Fitting a nanobody to a DUF3850 domain

A tyrosine on a target loop, touched by the nanobody's framework, CDR2 and CDR3 alike, marks this site on the DUF3850 domain-containing protein of Parvicella tangerina. Around it lie hydrophobic strand residues and several glutamates. All structures and binding effects here are inferred by computation, not observed.

Target: MAINKLILISTLVLLYSAYFTQNKSCRIECSSFREGRFVVNRGLENEIIIARSKLYQKDISEEGSELYKIIKVDSCDCYYEMILNSTNNSNSEEKFNEEILVGRIIRIEESYYVMRMSYKSNEDYYLDVEVHRIE

Starting nanobody: QVQLVESGGGSVQAGGSLRLSCAASGVTVSTHNMGWFRQAPGKQREFVAAILPTDDRTYYADSVKGRFTITRDNAKNTMYLQMDSLKPEDTAVYYCNALHLMRIRPNPKYWGQGTQVTVSS

Here is the predicted structure of the unmutated complex.
């Protein structure tokens, strides 16, 4: 009787530890930001509305819009790779840029998250952007 | 309307210094990713330096690291590029820009006339 209880307790502890270790593989859990509508610089002249779905992210500003195809997301929904799919901005330089854009959620605050934006080919140059949910 | 006006260019001998200014109107320097670019004759425009809005983090092209310093004065709504130890290879027209928030690249509608920097050996 005492040995069976010790074996059961040890098994439950091992299962709990394995489960807990698996859940700790994500430093940050970003799944609540995987899809939705967001805003950067709300109310300012450089405001951007972001509409994110499973396969696409659309960035909308007074200057036009850009549609990105999401080609990779990590298991924690914190790391994104995307490529420009289309634009209605009249900037011909952007039409020929097929570099992979990287977005990494590096911090979550109560009312916003911080995304680190860079190109995959040169991650030494990055910008940190505060992103607020609106839906 | 956004206007960015560059000034402070000129001619100097190699090893000299210049400070460029970017006076902004219609855009708030403290809330934008701001950057400097340059274009030498016959070459494409290239990135020089950038400064972030929230923590003043800075980035530099490898060719200027340790020689150039980007700063801003929020009260004057002005960005600066301090250029030290200038080389003839730094000869170019210098432009400032307010970068796209989600991309590290210039916004093409904000290009101004630029300011000429000429470094003679």
């Amino acid at each position: 009787m005492a040995i069976n209880k010790l074996i059961l307790i040890s098994t439950l502890v091992l299962l709990y530890s394995a489960y807990f270790t698996q859940n700790k593989s994500c430093r940050i859990e970003c799944s609540s930001f995987r899809e939705g509508r967001f805003v950067v610089n709300r109310g300012l002249e450089n405001e951007i509305i972001i509409a994110r779905s499973k396969l696409y992210q659309k960035d909308i500003s007074e200057e036009g819009s850009e549609l990105y195809k999401i080609i990779k997301v990590d298991s924690c929904d914190c790391y994104y790779e995307m490529i420009l799919n289309s634009t209605n901005n009249s900037n011909s330089e952007e039409k020929f840029n097929e570099e992979i854009l990287v977005g990494r959620i590096i911090r979550i605050e109560e009312s916003y998250y911080v995304m680190r934006m860079s190109y995959k080919s040169n991650e030494d140059y990055y910008l940190d952007v505060e992103v607020h949910r609106i839906e | 309307q956004v206007q960015l006006v560059e000034s402070g260019g000129g001619s100097v001998q190699a090893g000299g210094s210049l400070r460029l200014s970017c006076a902004a109107s219609g855009v708030t320097v403290s809330t934008h990713n701001m950057g400097w670019f340059r274009q030498a004759p016959g070459k494409q425009r290239e990135f020089v330096a950038a400064i972030l809005p929230t923590d003043d983090r800075t980035y530099y092209a490898d060719s200027v690291k340790g020689r150039f310093t980007i700063t801003r004065d929020n009260a004057k709504n002005t960005m600066y590029l301090q250029m030290d130890s200038l080389k003839p290879e730094d000869t170019a027209v210098y432009y400032c820009n307010a970068l796209h928030l989600m991309r590290i690249r210039p916004n093409p509608k904000y290009w101004g006339q630029g300011t000429q920097v000429t470094v003679s050996s």

Numbering runs sequentially along each chain, not by an antibody scheme. Every swap is in the binder, and each variant is compared with the working design, initially the starting nanobody.

In CDR3, Arg105 lies against target Glu94 and hydrogen-bonds to target Tyr119. Would you expect Arg105Leu to destabilise the complex? Yes, it is likely destabilised. The variant has no dependable docked position, perhaps because leucine offers neither charge nor a hydrogen-bonding side chain to this acidic region.

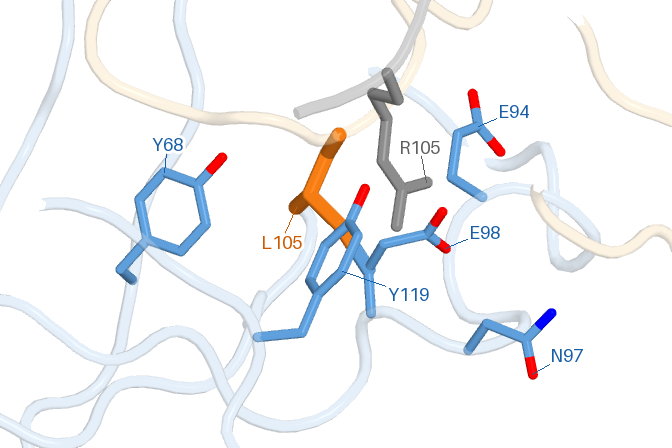
Arg105Leu near target Glu94 and Tyr119, with the old side chain gray, the new one orange and target residues blue. The close-ups each come from a single predicted structure, whose polar contacts are dashed; the text goes by what most predictions agree on, which may be fewer bonds.

In CDR2, Arg57 forms a salt bridge with target Asp128, though close to the target's positive Arg116, and Tyr59 hydrogen-bonds to the backbone of target Tyr126. After Arg57Trp and Tyr59Phe, how well does the nanobody bind? Probably less well than before. No reliable arrangement emerges. Both swaps remove polar contacts, so neither can be blamed alone.

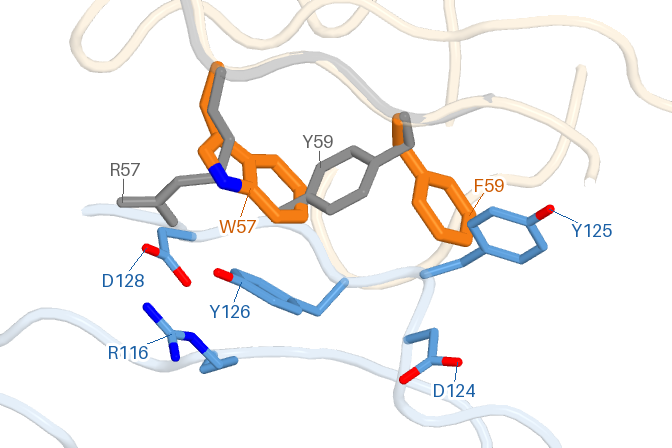
Arg57Trp and Tyr59Phe, laid onto the earlier pose near target Arg116, Tyr126 and Asp128.

Ile104 in CDR3 rests on target Tyr125, Tyr126 and Leu127. Does Ile104Met make binding tighter, looser or the same? Much tighter, by prediction. Methionine keeps those neighbours and also reaches target Met117, Ser118 and Tyr119, probably because its longer, unbranched chain can extend between them. This becomes the working design.

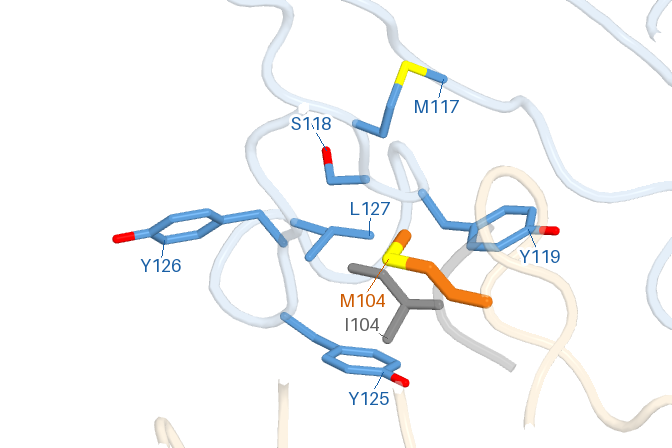
Ile104Met among target Met117, Tyr119, Tyr125 and Leu127.

Asn33 in CDR1 now hydrogen-bonds to target Tyr125, while Arg105 pairs with target Glu99 and leans on Tyr119. If only improvements earn a place, does Asn33Met with Arg105Asn qualify? It doesn't; predicted binding falls sharply. The complex cannot be placed with confidence. Losing the salt bridge is a plausible cause, but the swap at 33 may contribute.

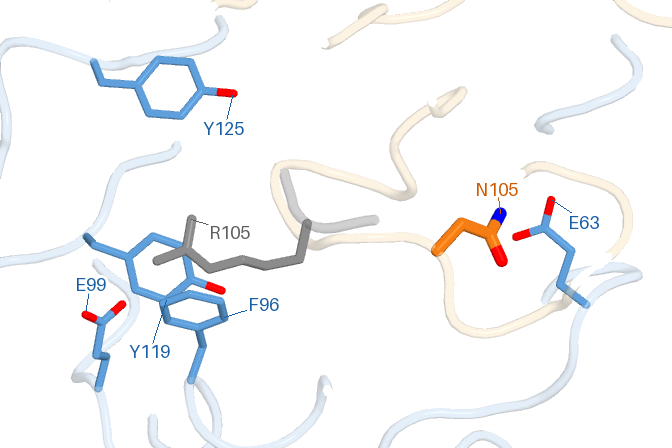
Arg105Asn, laid onto the earlier pose near target Glu99 and Tyr119.

His32 in CDR1 sits against target Glu45 and Asn46. Would His32Asn be preferred over the working design? No; neither is expected to bind better. Asparagine hydrogen-bonds to both residues, apparently an even trade for the ring's packing on this polar loop. Histidine stays.

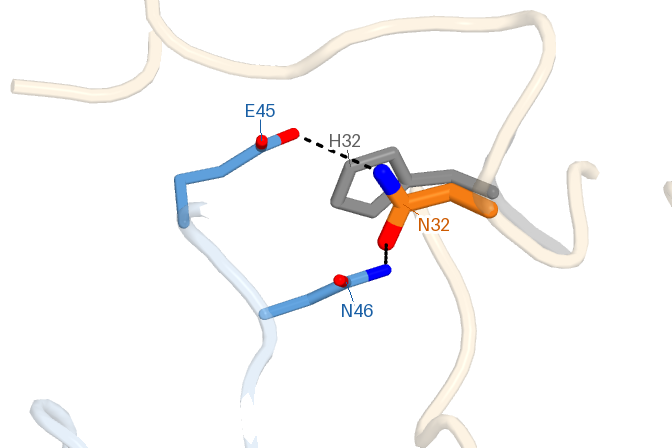
His32Asn beside target Glu45 and Asn46.

Met104 nestles between target residues 117 to 119 and 125 to 127. Can Met104Phe be made without losing binding? No, binding likely drops. Phenylalanine touches the same residues, so the contacts alone do not explain the loss. A rigid ring may fit this space less comfortably than a flexible chain.

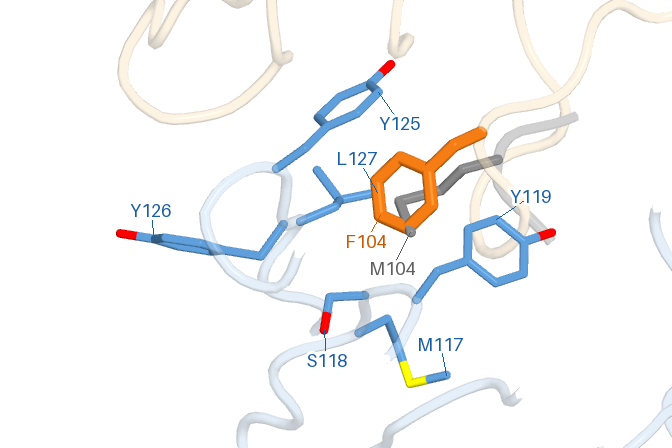
Met104Phe among target Met117, Tyr119, Tyr125 and Leu127.

Gly26 in CDR1 only grazes target Glu45. Would you expect Gly26Leu to destabilise the complex? No, stability likely stays the same. Leucine is just as peripheral and seems to find nothing to bury itself against. The swap is not kept.

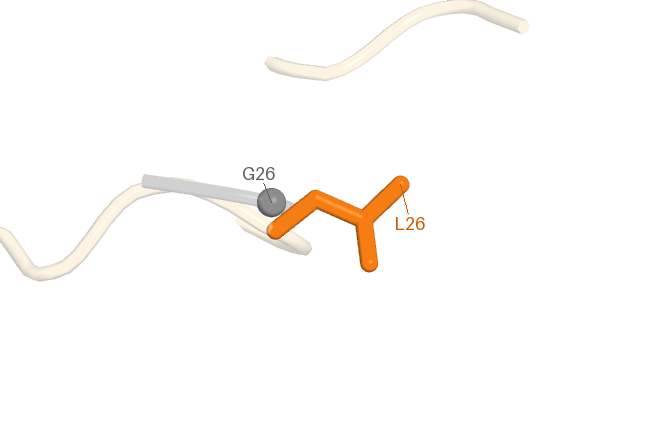
Gly26Leu, with no target residue near enough to draw.

Arg57 now lies along target Tyr126 and hydrogen-bonds to its backbone, while the binder's Leu101 in CDR3 contacts target Ile48 and Leu127. How does the nanobody bind after Arg57Val and Leu101Ile? Probably less well. The binder shifts, valine finds no lasting partner, and isoleucine keeps Ile48 but exchanges Leu127 for target Val40 and Asn41. Valine may be too short and nonpolar to replace arginine, though either swap could be responsible.

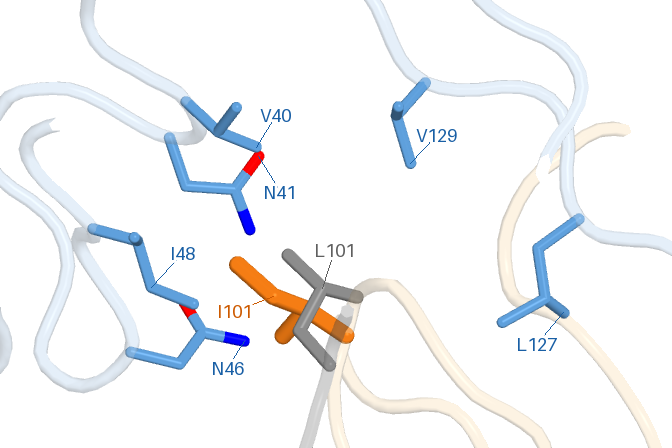
Leu101Ile near target Val40, Asn41, Ile48 and Leu127.

Pro53 in CDR2 presses on target Leu127. What is the verdict on Pro53Val: tighter, looser or the same? Tighter, as modelled. Valine itself hardly reaches Leu127, but hydrogen bonds appear from binder Thr54 to the backbone of target Asp128 and from the Met104 backbone to target Tyr125, while some other contacts lapse. Removing proline's constraint may let CDR2 settle differently. The swap joins the working design.

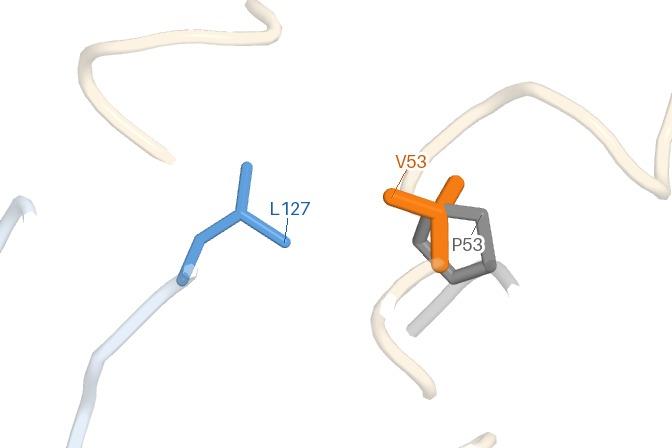
Pro53Val beside target Leu127.

Arg105 still pairs with target Glu99 and leans on Tyr119. Does Arg105Ser qualify as an improvement? It doesn't; predicted binding goes down. Serine merely brushes Tyr119 and cannot form the salt bridge. Since leucine also fared worse, reach and positive charge both look useful here.

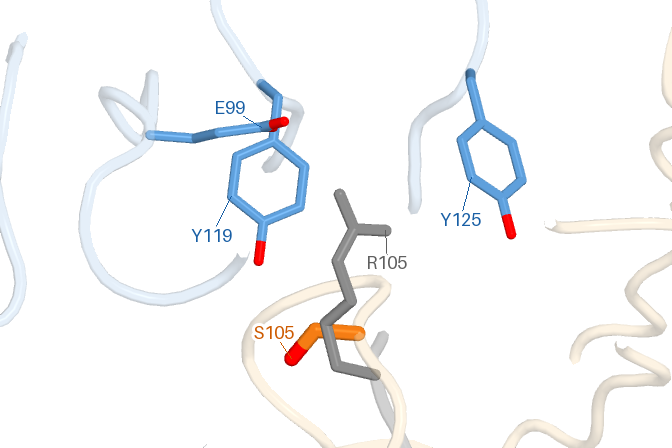
Arg105Ser near target Glu99 and Tyr119.

Arg103 in CDR3 forms a salt bridge with target Glu66, rests on target Tyr68 and hydrogen-bonds through its backbone to target Tyr119. Would Arg103Tyr be preferred? No, the working design is predicted to bind better. Tyrosine hydrogen-bonds to target Asp59 and meets the target's Tyr68, Leu101 and Met117, but the binder moves. The added packing apparently cannot repay the lost charge pair and backbone bond.

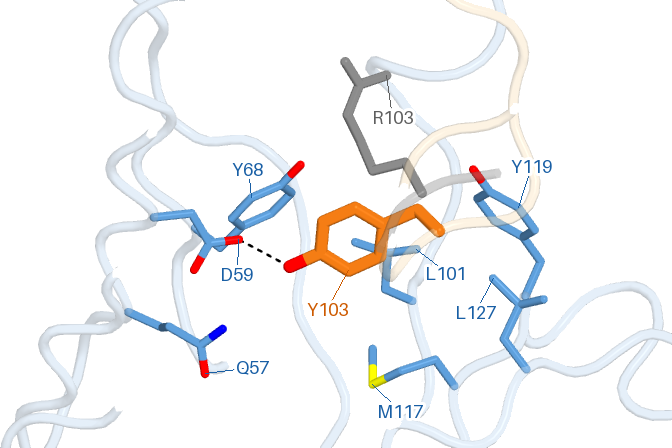
Arg103Tyr near target Asp59, Tyr68, Leu101 and Met117.

Can the same arginine, paired with target Glu66, undergo Arg103Phe without a loss? No, binding likely drops steeply. The ring finds the same packing partners as tyrosine but has no hydroxyl for target Asp59. The binder shifts again, and CDR1 loses contacts with target Glu45 and Asn46. The order of arginine, tyrosine, then phenylalanine suggests that this acid-lined spot rewards a polar tip, preferably positive.

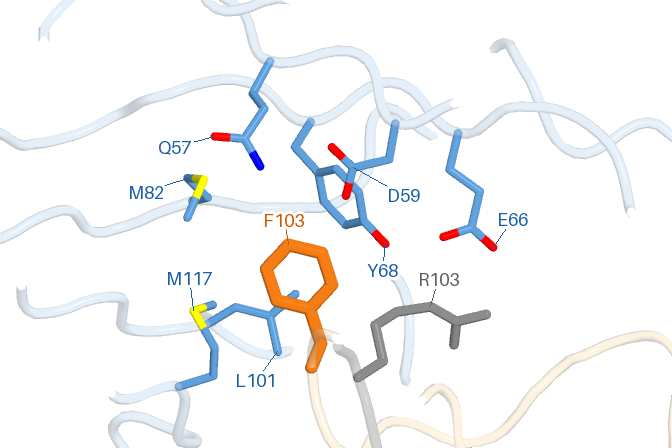
Arg103Phe near target Asp59, Glu66, Tyr68 and Met117.

Thr28 in CDR1 hydrogen-bonds to target Glu45 through both backbone and side chain, and Asn107 in CDR3 hydrogen-bonds to target Glu63. Would you expect Thr28Tyr with Asn107Lys to destabilise the complex? Yes, it is likely destabilised. Lysine gains a salt bridge with Glu63, but tyrosine only skims Glu45. The lost threonine bonds may outweigh the gain, although neither swap is tested alone.

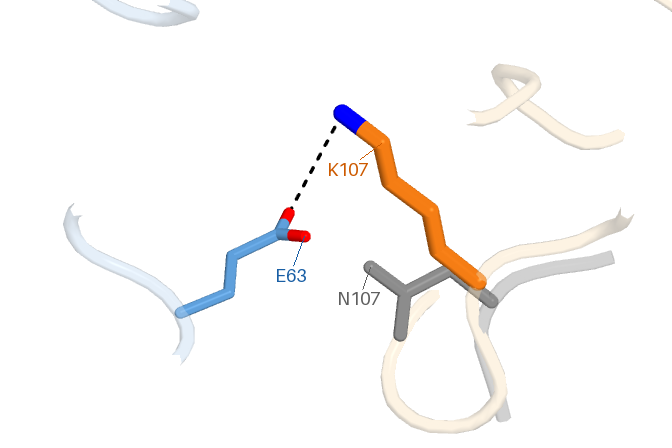
Asn107Lys beside target Glu63.

Thr54 in CDR2 hydrogen-bonds to the backbone of target Asp128, and Arg105 holds target Glu99. After Thr54Val and Arg105Met, how well does the nanobody bind? Probably far less well. Valine lacks the hydroxyl and scarcely meets Asp128, while methionine lies on target Phe96 and Tyr119 with no salt bridge. Both polar losses could matter, and their shares cannot be separated.

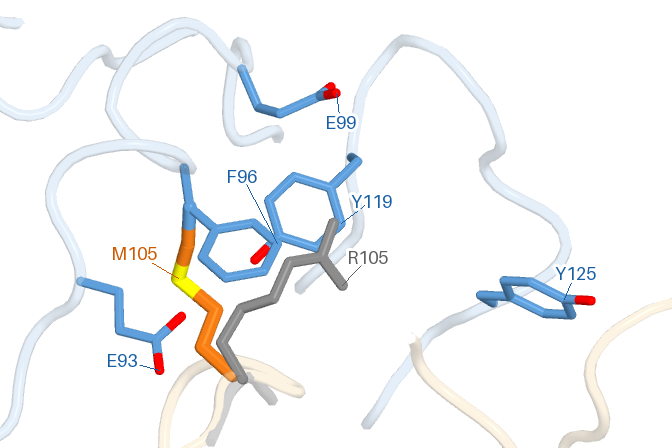
Arg105Met near target Phe96, Glu99 and Tyr119.

In CDR3, Met102 contacts target Met117 and Val129, while Lys109 has only a glancing contact with target Glu63. Do Met102Leu and Lys109Gln make binding tighter, looser or the same? Tighter, by prediction. Leucine sits on target Ile48 and Val129, and glutamine meets target Asn91. Binder Pro108 also reaches target Glu93, though Asn107 loses its bond to Glu63. A better hydrophobic fit, a resettled loop or both could explain the gain. Both swaps are kept.

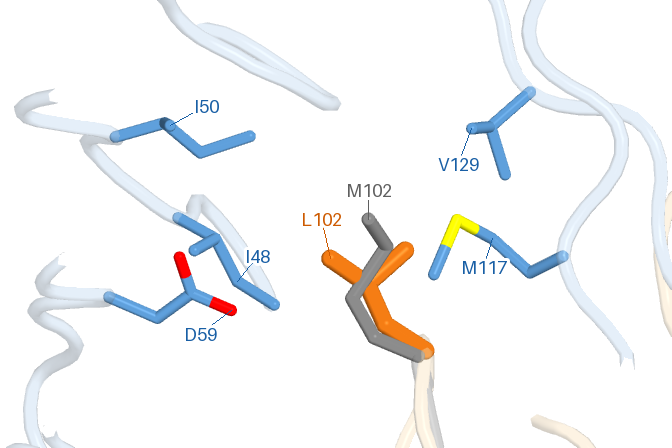
Met102Leu near target Ile48, Met117 and Val129.

This variant is the best overall, carrying Pro53Val, Met102Leu, Ile104Met and Lys109Gln. It has a confidently modelled interface and is predicted to bind far better than the starting nanobody.

Final nanobody: QVQLVESGGGSVQAGGSLRLSCAASGVTVSTHNMGWFRQAPGKQREFVAAILVTDDRTYYADSVKGRFTITRDNAKNTMYLQMDSLKPEDTAVYYCNALHLLRMRPNPQYWGQGTQVTVSS

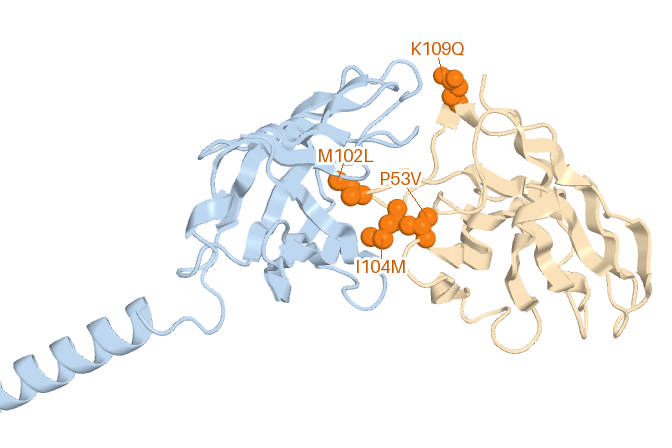
The final complex, with the target pale blue, the binder pale orange and side chains that differ from the start as orange spheres.

For this target, the predictions favor a hydrophobic CDR3 centre flanked by arginines. Binder position 104 does best with flexible methionine beside target Met117 and Tyr125 to Leu127, ahead of isoleucine or phenylalanine. Leucines at 101 and 102 cover target Ile48, Leu127 and Val129, though neither is tested in isolation. Arginine is favored at 105, facing target Glu99 and Tyr119, and at 103, against target Tyr68, even though binder His100 is the one contacting target Glu66 in the final model.

In CDR2, the predictions favor valine over proline at 53. With less certainty, since the evidence comes from paired swaps, they favor keeping Thr54, Arg57 and Tyr59 to hydrogen-bond with the target backbone from Asp124 to Asp128, and CDR1's Thr28 to hold target Glu45. Positions 26 and 32 tolerate the swaps tried. The changes to avoid are uncharged residues at 105, aromatic rings at 103, and trading established hydrogen bonds for nonpolar bulk.